Engineer: The target is a DUF2294 domain-containing protein from Actinomycetota, possibly just one domain of it: MAIADGPLDGEALLSAITDAMIGLHERYYHRPPVTAKCQLMGDDLLACVLGSVYTDVEKTLIEIERAPIVQDNRNAFQRAMEGRFISAVETLSGRAVVLFISSHNIGPDLEVELFFFADPP

The starting nanobody, numbered sequentially along the chain, is: QVQLQESGGGLVQAGGSLRLSCAASGSIEDFDSLGWYRQAPGKLRELVAAIIDGSITFYADSVKGRFTISRDNAKNTVYLQMNSLKAEDTAVYYCNAANYEGGRKLDYWGQGTQVTVSS

Predicted structure:
Amino acid sequence: MAIADGPLDGEALLSAITDAMIGLHERYYHRPPVTAKCQLMGDDLLACVLGSVYTDVEKTLIEIERAPIVQDNRNAFQRAMEGRFISAVETLSGRAVVLFISSHNIGPDLEVELFFFADPP
Amino acid sequence: QVQLQESGGGLVQAGGSLRLSCAASGSIEDFDSLGWYRQAPGKLRELVAAIIDGSITFYADSVKGRFTISRDNAKNTVYLQMNSLKAEDTAVYYCNAANYEGGRKLDYWGQGTQVTVSS
């Protein structure tokens, strides 16, 4: 999907960011999320919800009641990935991100990425 | 500190092709994004193409199918292959590389190279 000049319009921007989130997950977890949806809330908050993100190894750890290991690993990896997520969003949107919040849930299997933009132009 | 230098611009007839090169003074392998932007007189600078995380590519609608971004990590060089050029592609083209480290954006720009498409 081609990216329009300057800030993308709402639908094109959301599609490009969704594709980037999927691609980054596939590259670094070797498994894309099964579902992904991004939405701009107001002028300044981009929310991305990713579903079915856990690998088979992580699912096994959850099944044997070692979910805290999965949680710690995901938290550490999300911190390592922060720059990549932020760079993708800034490049595609043309807007600065002033705060990034990432969270994940063990059951149901969901991950949330929140990007707070600097003041609108 | 990385320095970027564009080359390969010039005058070309509509329907022709050019390949822009962006030589970096250091490694480009670990940048979060690499991109080409352009700015025509009296217009805002616009994203033309980007490589996110080394492999995820994006293109502006106006250039999709005609332009291809690529890189050669061994030569620390980013390319923009421009085919089927149109007059509206006339602009100064800028190379960009960016990282985000420890809450700080590291953002590097080249000086620009002029592309002029004549009919």

Analyst: Nothing here is measured, and every structure and effect on binding is a computed prediction.

Engineer: What happens with A50G and F58L, both in the nanobody's CDR2?

Analyst: The design ranks lower, so the starting sequence remains the baseline. Both substitutions shrink a nonpolar side chain, but neither sequence has a reliable placement on the target, so contacts cannot explain the drop.

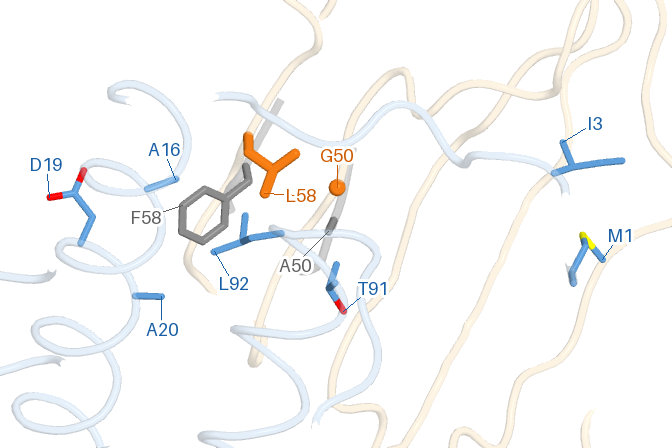
Binder substitutions F58L and A50G near target A16, T91 and L92, with old side chains gray, new ones orange and target residues blue. Each close-up shows one of several predicted models, with close polar atoms joined by dashes; the text counts only contacts that most of the models share.

Engineer: What about S55Q, in the same loop?

Analyst: Its rank is about the same. The longer glutamine rests against target R27, whereas the serine version cannot be placed with confidence. That contact brings no clear gain, and S55 stays.

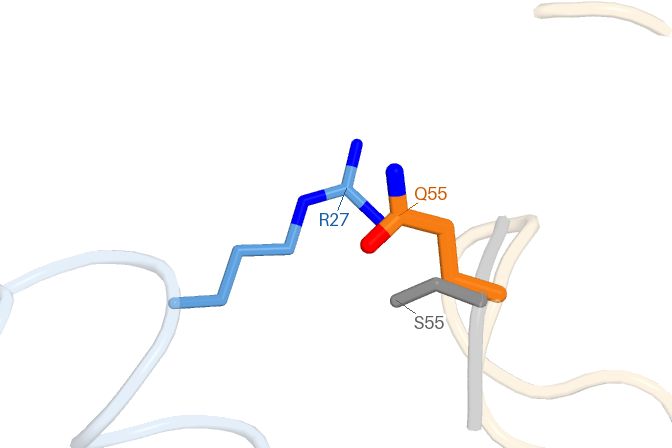
Binder S55Q beside target R27.

Engineer: And D53T, also in CDR2?

Analyst: It underperforms in silico and is dropped. Threonine removes a negative charge and adds a branch next to the backbone, but with both poses uncertain, I cannot say which matters.

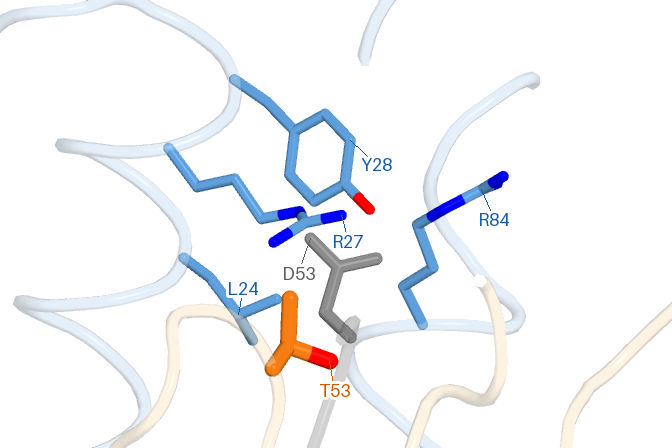
Binder D53T with target L24, R27, Y28 and R84.

Engineer: How does F58M do together with Y100M in CDR3?

Analyst: The pair ranks lower and is not kept. Flexible methionines replace two flat aromatic rings. There is no dependable pose before or after, and the effects of the two cannot be separated.

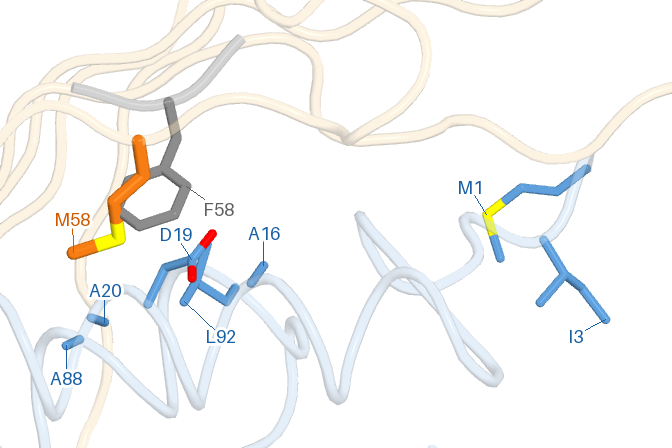
Binder F58M with target residues including A16, A20 and L92.

Engineer: Suppose D32G in CDR1 is combined with D53R.

Analyst: The modelled interface deteriorates, so both aspartates stay. One negative charge disappears and the other turns positive, though the placement remains too uncertain to tie this to any target residue.

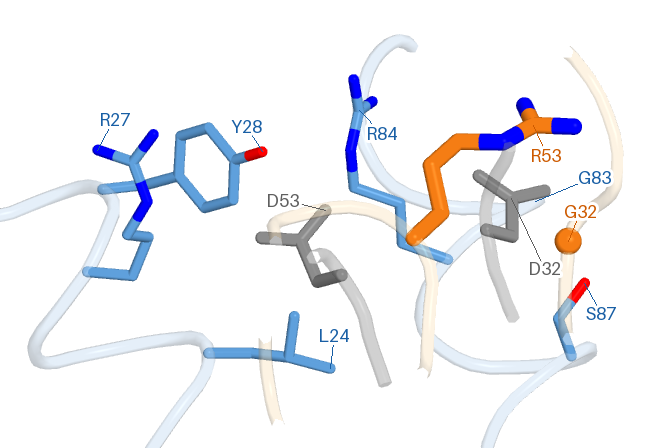
Binder D53R and D32G with target residues including R27, R84 and S87.

Engineer: What does D53E do alone?

Analyst: This design also ranks lower and is set aside. Glutamate preserves the charge but extends it by a carbon. Taken with D53T, that suggests aspartate's size matters as well, although there are no trustworthy contacts to confirm it.

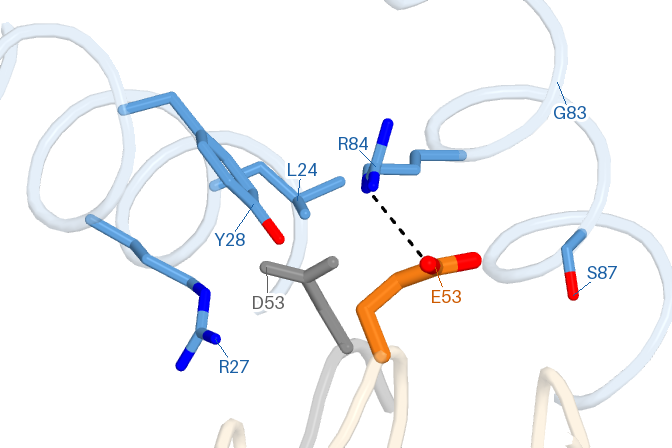
Binder D53E with target residues including R27, Y28 and R84.

Engineer: How about G54D with S55Q?

Analyst: Together they underperform in silico, and neither is kept. S55Q alone makes little difference, which points to G54D or to the combination. The pose is unresolved, so the structural cause is unknown.

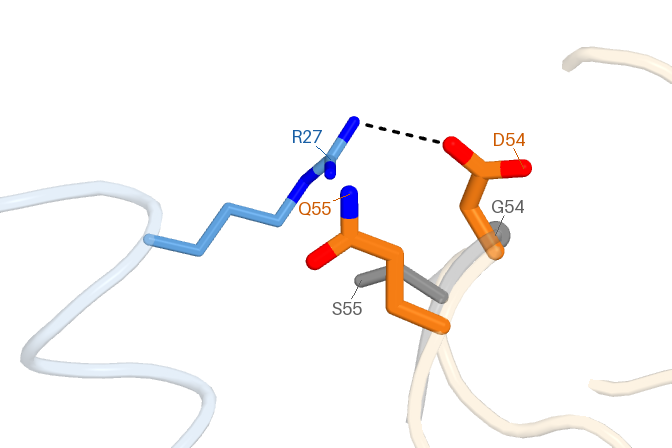
Binder S55Q and G54D near target R27.

Engineer: And A50G by itself?

Analyst: It ranks lower, so the baseline is unchanged. Glycine removes a methyl group and allows more backbone motion, which might loosen the base of CDR2. That is only an inference, since neither version settles on the target.

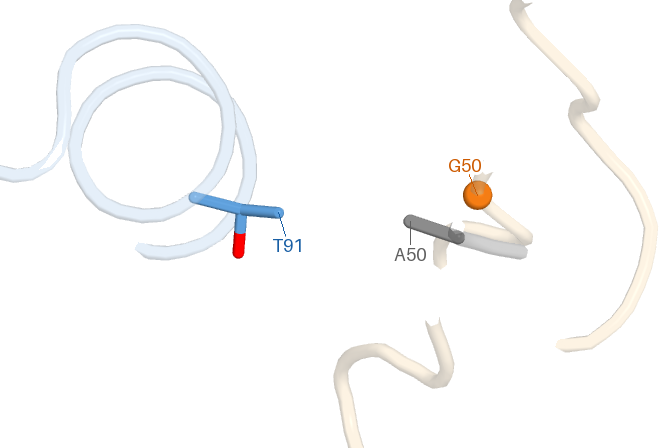
Binder A50G near target T91.

Engineer: What comes of S33V, in CDR1?

Analyst: The modelled interface improves greatly, and this becomes the baseline. The nanobody now has a well-defined pose, with V33 nestled against S87 and T91 on a target helix. Valine exchanges a hydroxyl for a branched hydrocarbon group, which plausibly fits the methyl of T91 and avoids burying an unpaired polar atom.

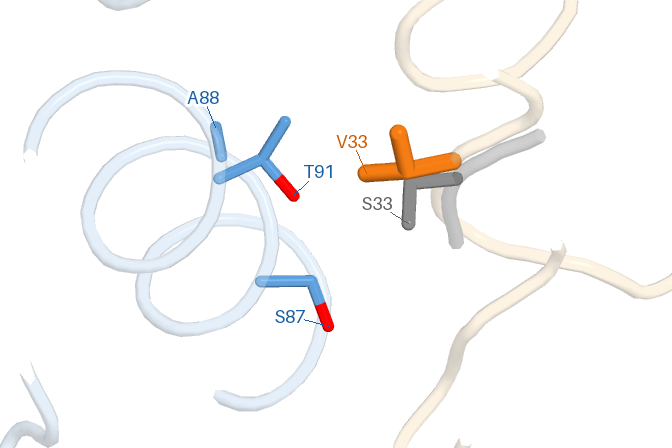
Binder S33V with target S87, A88 and T91.

Engineer: On that baseline, what do A50G, F58L and Y100V do?

Analyst: The design ranks far lower and is discarded. In the baseline, A50 just grazes target T91, and F58 sits against L8, A16 and L92. Y100 lies along G83, I86 and E90, hydrogen bonding to that glutamate. With all three made smaller, no convincing pose remains. Lost aromatic surface is a plausible cause, but A50G is already unfavorable alone in the starting sequence.

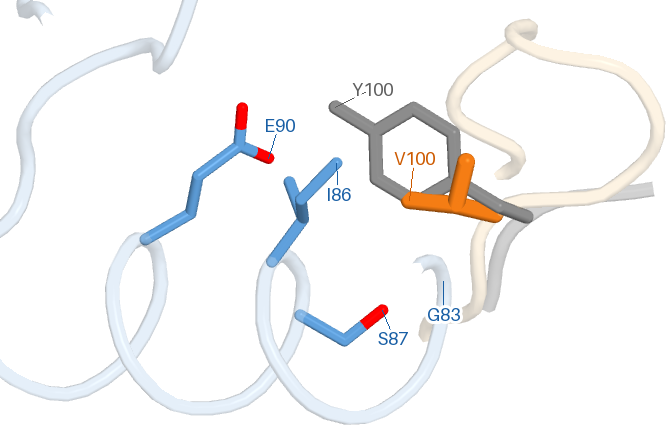
Binder Y100V, laid onto the earlier design's pose, with target G83, I86, S87 and E90.

Engineer: What about G54Q in CDR2 with K105R in CDR3?

Analyst: This outperforms the baseline in silico, and both are carried forward. G54 has no persistent contact, while Q54 leans on target R27. R105 retains the lysine's salt bridge to target E90, lies against that residue and adds a hydrogen bond to T91. Arginine's broad guanidinium group is well suited to serving neighboring partners. Meanwhile, binder Y100 lets go of E90, and its backbone hydrogen bonds to target S87. Either substitution could be behind the gain.

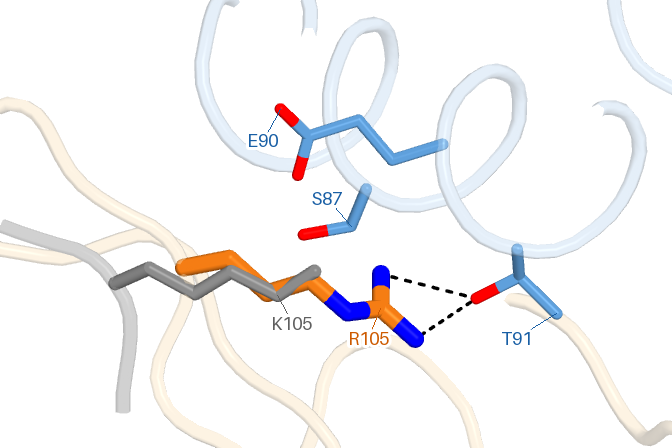
Binder K105R with target S87, E90 and T91.

Engineer: How do D32F, I56V in CDR2 and Y100F fare together?

Analyst: The modelled interface deteriorates sharply, so none is adopted. D32 touches target R84 and S87 and hydrogen bonds to the serine; F32 loses that bond and spreads onto L24 and A88 as well. The pose shifts, moving residue 56 from target G23 and L24 to D19 and A20. F100 touches G83 and R84, giving up I86 and the backbone bond to S87.

Binder R45 picks up contacts at the target's N-terminus and R105 meets S87, but V33 leaves S87 and T91, and binder L47 leaves L92. The bulky ring at 32 may push the nanobody out of register, though these substitutions are not isolated.

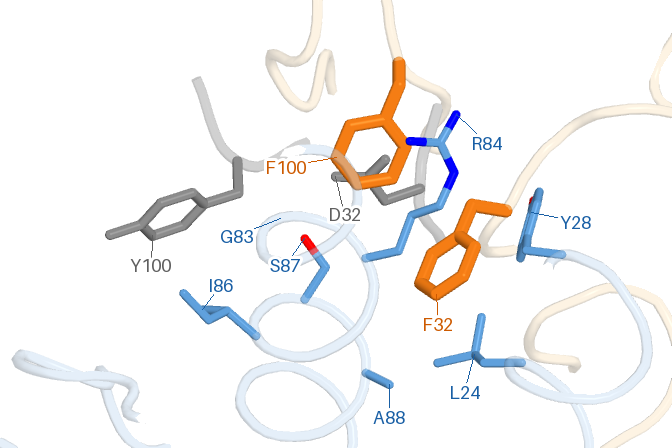
Binder D32F and Y100F with target residues including L24, G83, R84 and S87.

Engineer: And D32N, F58V and Y100S?

Analyst: That combination ranks lower, and the baseline holds. N32 preserves the aspartate's contacts and adds a hydrogen bond to the backbone of target G83. S100 trades the tyrosine's contact with G83 for one with S87 and hydrogen bonds to E90. V58, however, reaches only L92, leaving L8 and A16 behind. The added polar bonds may not repay the lost nonpolar coverage.

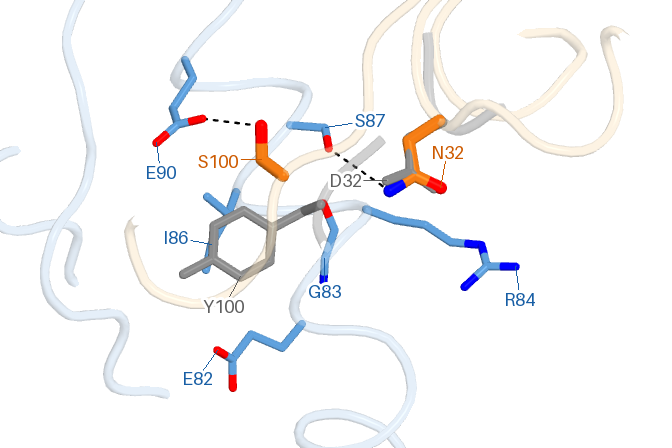
Binder Y100S and D32N with target residues including G83, I86, S87 and E90.

Engineer: What does S55D do?

Analyst: The ranking is essentially level, so serine stays. Aspartate could in principle pair with target R27, but like serine it only brushes it. Elsewhere, binder I52 gains contact with target L24, while the backbone of binder D53 loses a hydrogen bond to R27.

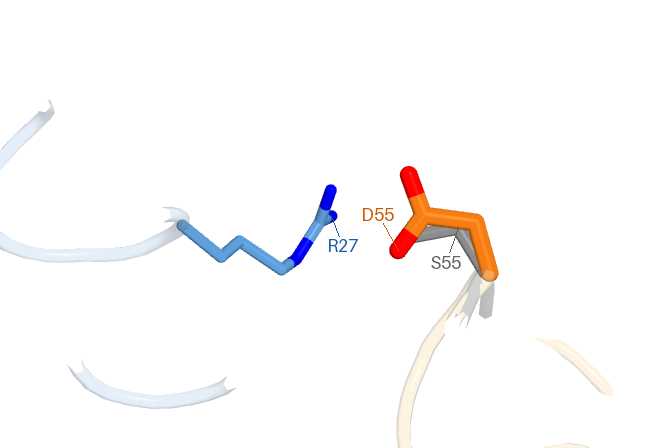
Binder S55D beside target R27.

Engineer: What about D32L with I52F and I56V, those two in CDR2?

Analyst: The design ranks higher and becomes the baseline. I52 touches target A88 and L92, and F52 extends that to A20 and T91, a largely nonpolar surface where small alanines plausibly leave room for a ring. L32 gives up the aspartate's hydrogen bond to S87 but lies against G83 as well as R84 and S87. V56 keeps the isoleucine's contacts with G23 and L24.

Binder D53 loses touch with L24, and the Y100 backbone bond to S87 goes too. Broader hydrophobic packing may outweigh those losses, but no single substitution can take the credit.

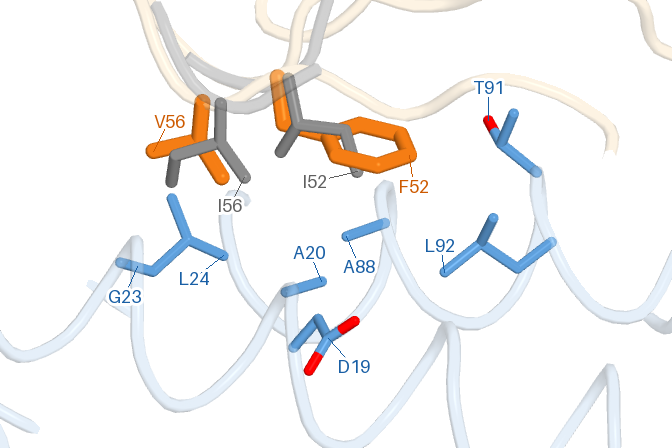
Binder I52F and I56V with target residues including A20, G23, L24, A88, T91 and L92.

Engineer: How do S55E, Y100S and R105N turn out?

Analyst: They leave the rank about the same and are not carried forward. E55 forms a salt bridge with target R27, which serine only skims. S100 exchanges the tyrosine's contacts at G83 and I86 for packing and hydrogen bonds at S87 and E90. N105 has no lasting contact, forfeiting the arginine's salt bridge to E90 and its bonds to T91 and the S87 backbone.

The pose also moves. Binder R45 bonds backbone to backbone with target G6, and binder E101 meets G83 and E90, while L47 leaves T91 and L92 and Q54 leaves R27. The gains and losses seem to cancel.

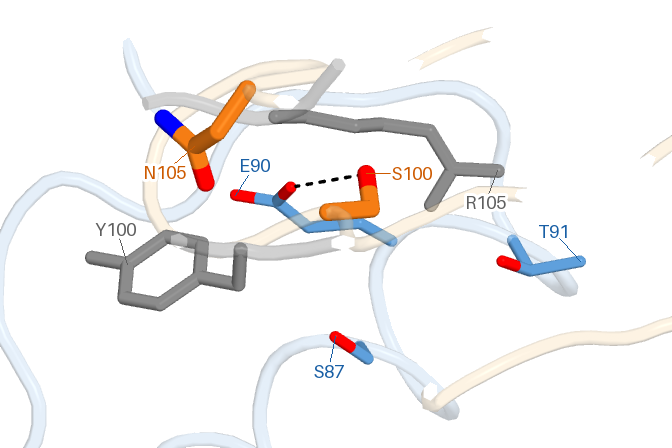
Binder Y100S and R105N, with the old binder laid onto the new pose, beside target S87, E90 and T91.

Engineer: Which design is best overall?

Analyst: The one carrying D32L, S33V, I52F, G54Q, I56V and K105R ranks far higher than the start and has a confidently predicted interface: QVQLQESGGGLVQAGGSLRLSCAASGSIEDFLVLGWYRQAPGKLRELVAAIFDQSVTFYADSVKGRFTISRDNAKNTVYLQMNSLKAEDTAVYYCNAANYEGGRRLDYWGQGTQVTVSS

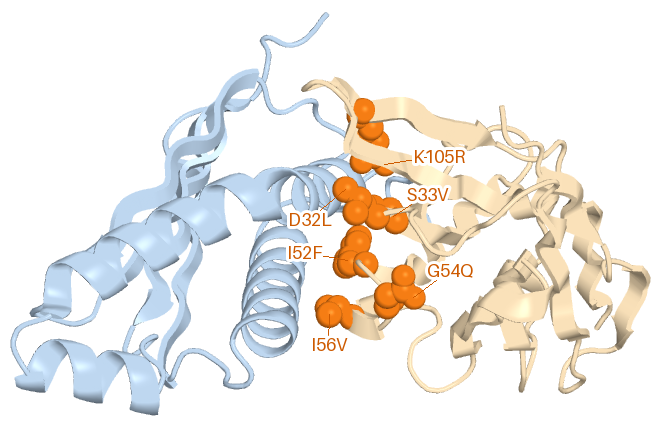
The whole final complex, with the target pale blue, the binder pale orange and side chains that differ from the start as orange spheres.

Engineer: What does this target want from a binder?

Analyst: The predictions favor nonpolar side chains across its helices. The clearest case is valine at binder position 33, against target S87 and T91. Around it, F52 covers A20, A88, T91 and L92, F58 covers L8, A16 and L92, and framework L47 meets T91 and L92. L32 lies on G83, R84 and S87, V56 on G23 and L24, and Y100 on G83 and I86. Apart from V33, the support for these comes from contacts and combined substitutions.

Complementary charges border that patch. Binder D53 forms salt bridges with target R27 and R84 and hydrogen bonds to Y28, with Q54 also against R27. Binder R105 pairs with target E90 and bonds to T91. Position 55 is fairly indifferent, while position 100 accepts serine in one rearranged interface.

The predictions disfavor glycine at 50 and threonine or glutamate at 53, at least in the starting sequence. Every design that replaces F58 ranks lower, and the one with phenylalanine at 32 ranks far lower, although other substitutions accompany them. Extra hydrogen bonds or salt bridges do not by themselves ensure better predicted binding, particularly when the nonpolar contacts shrink or shift.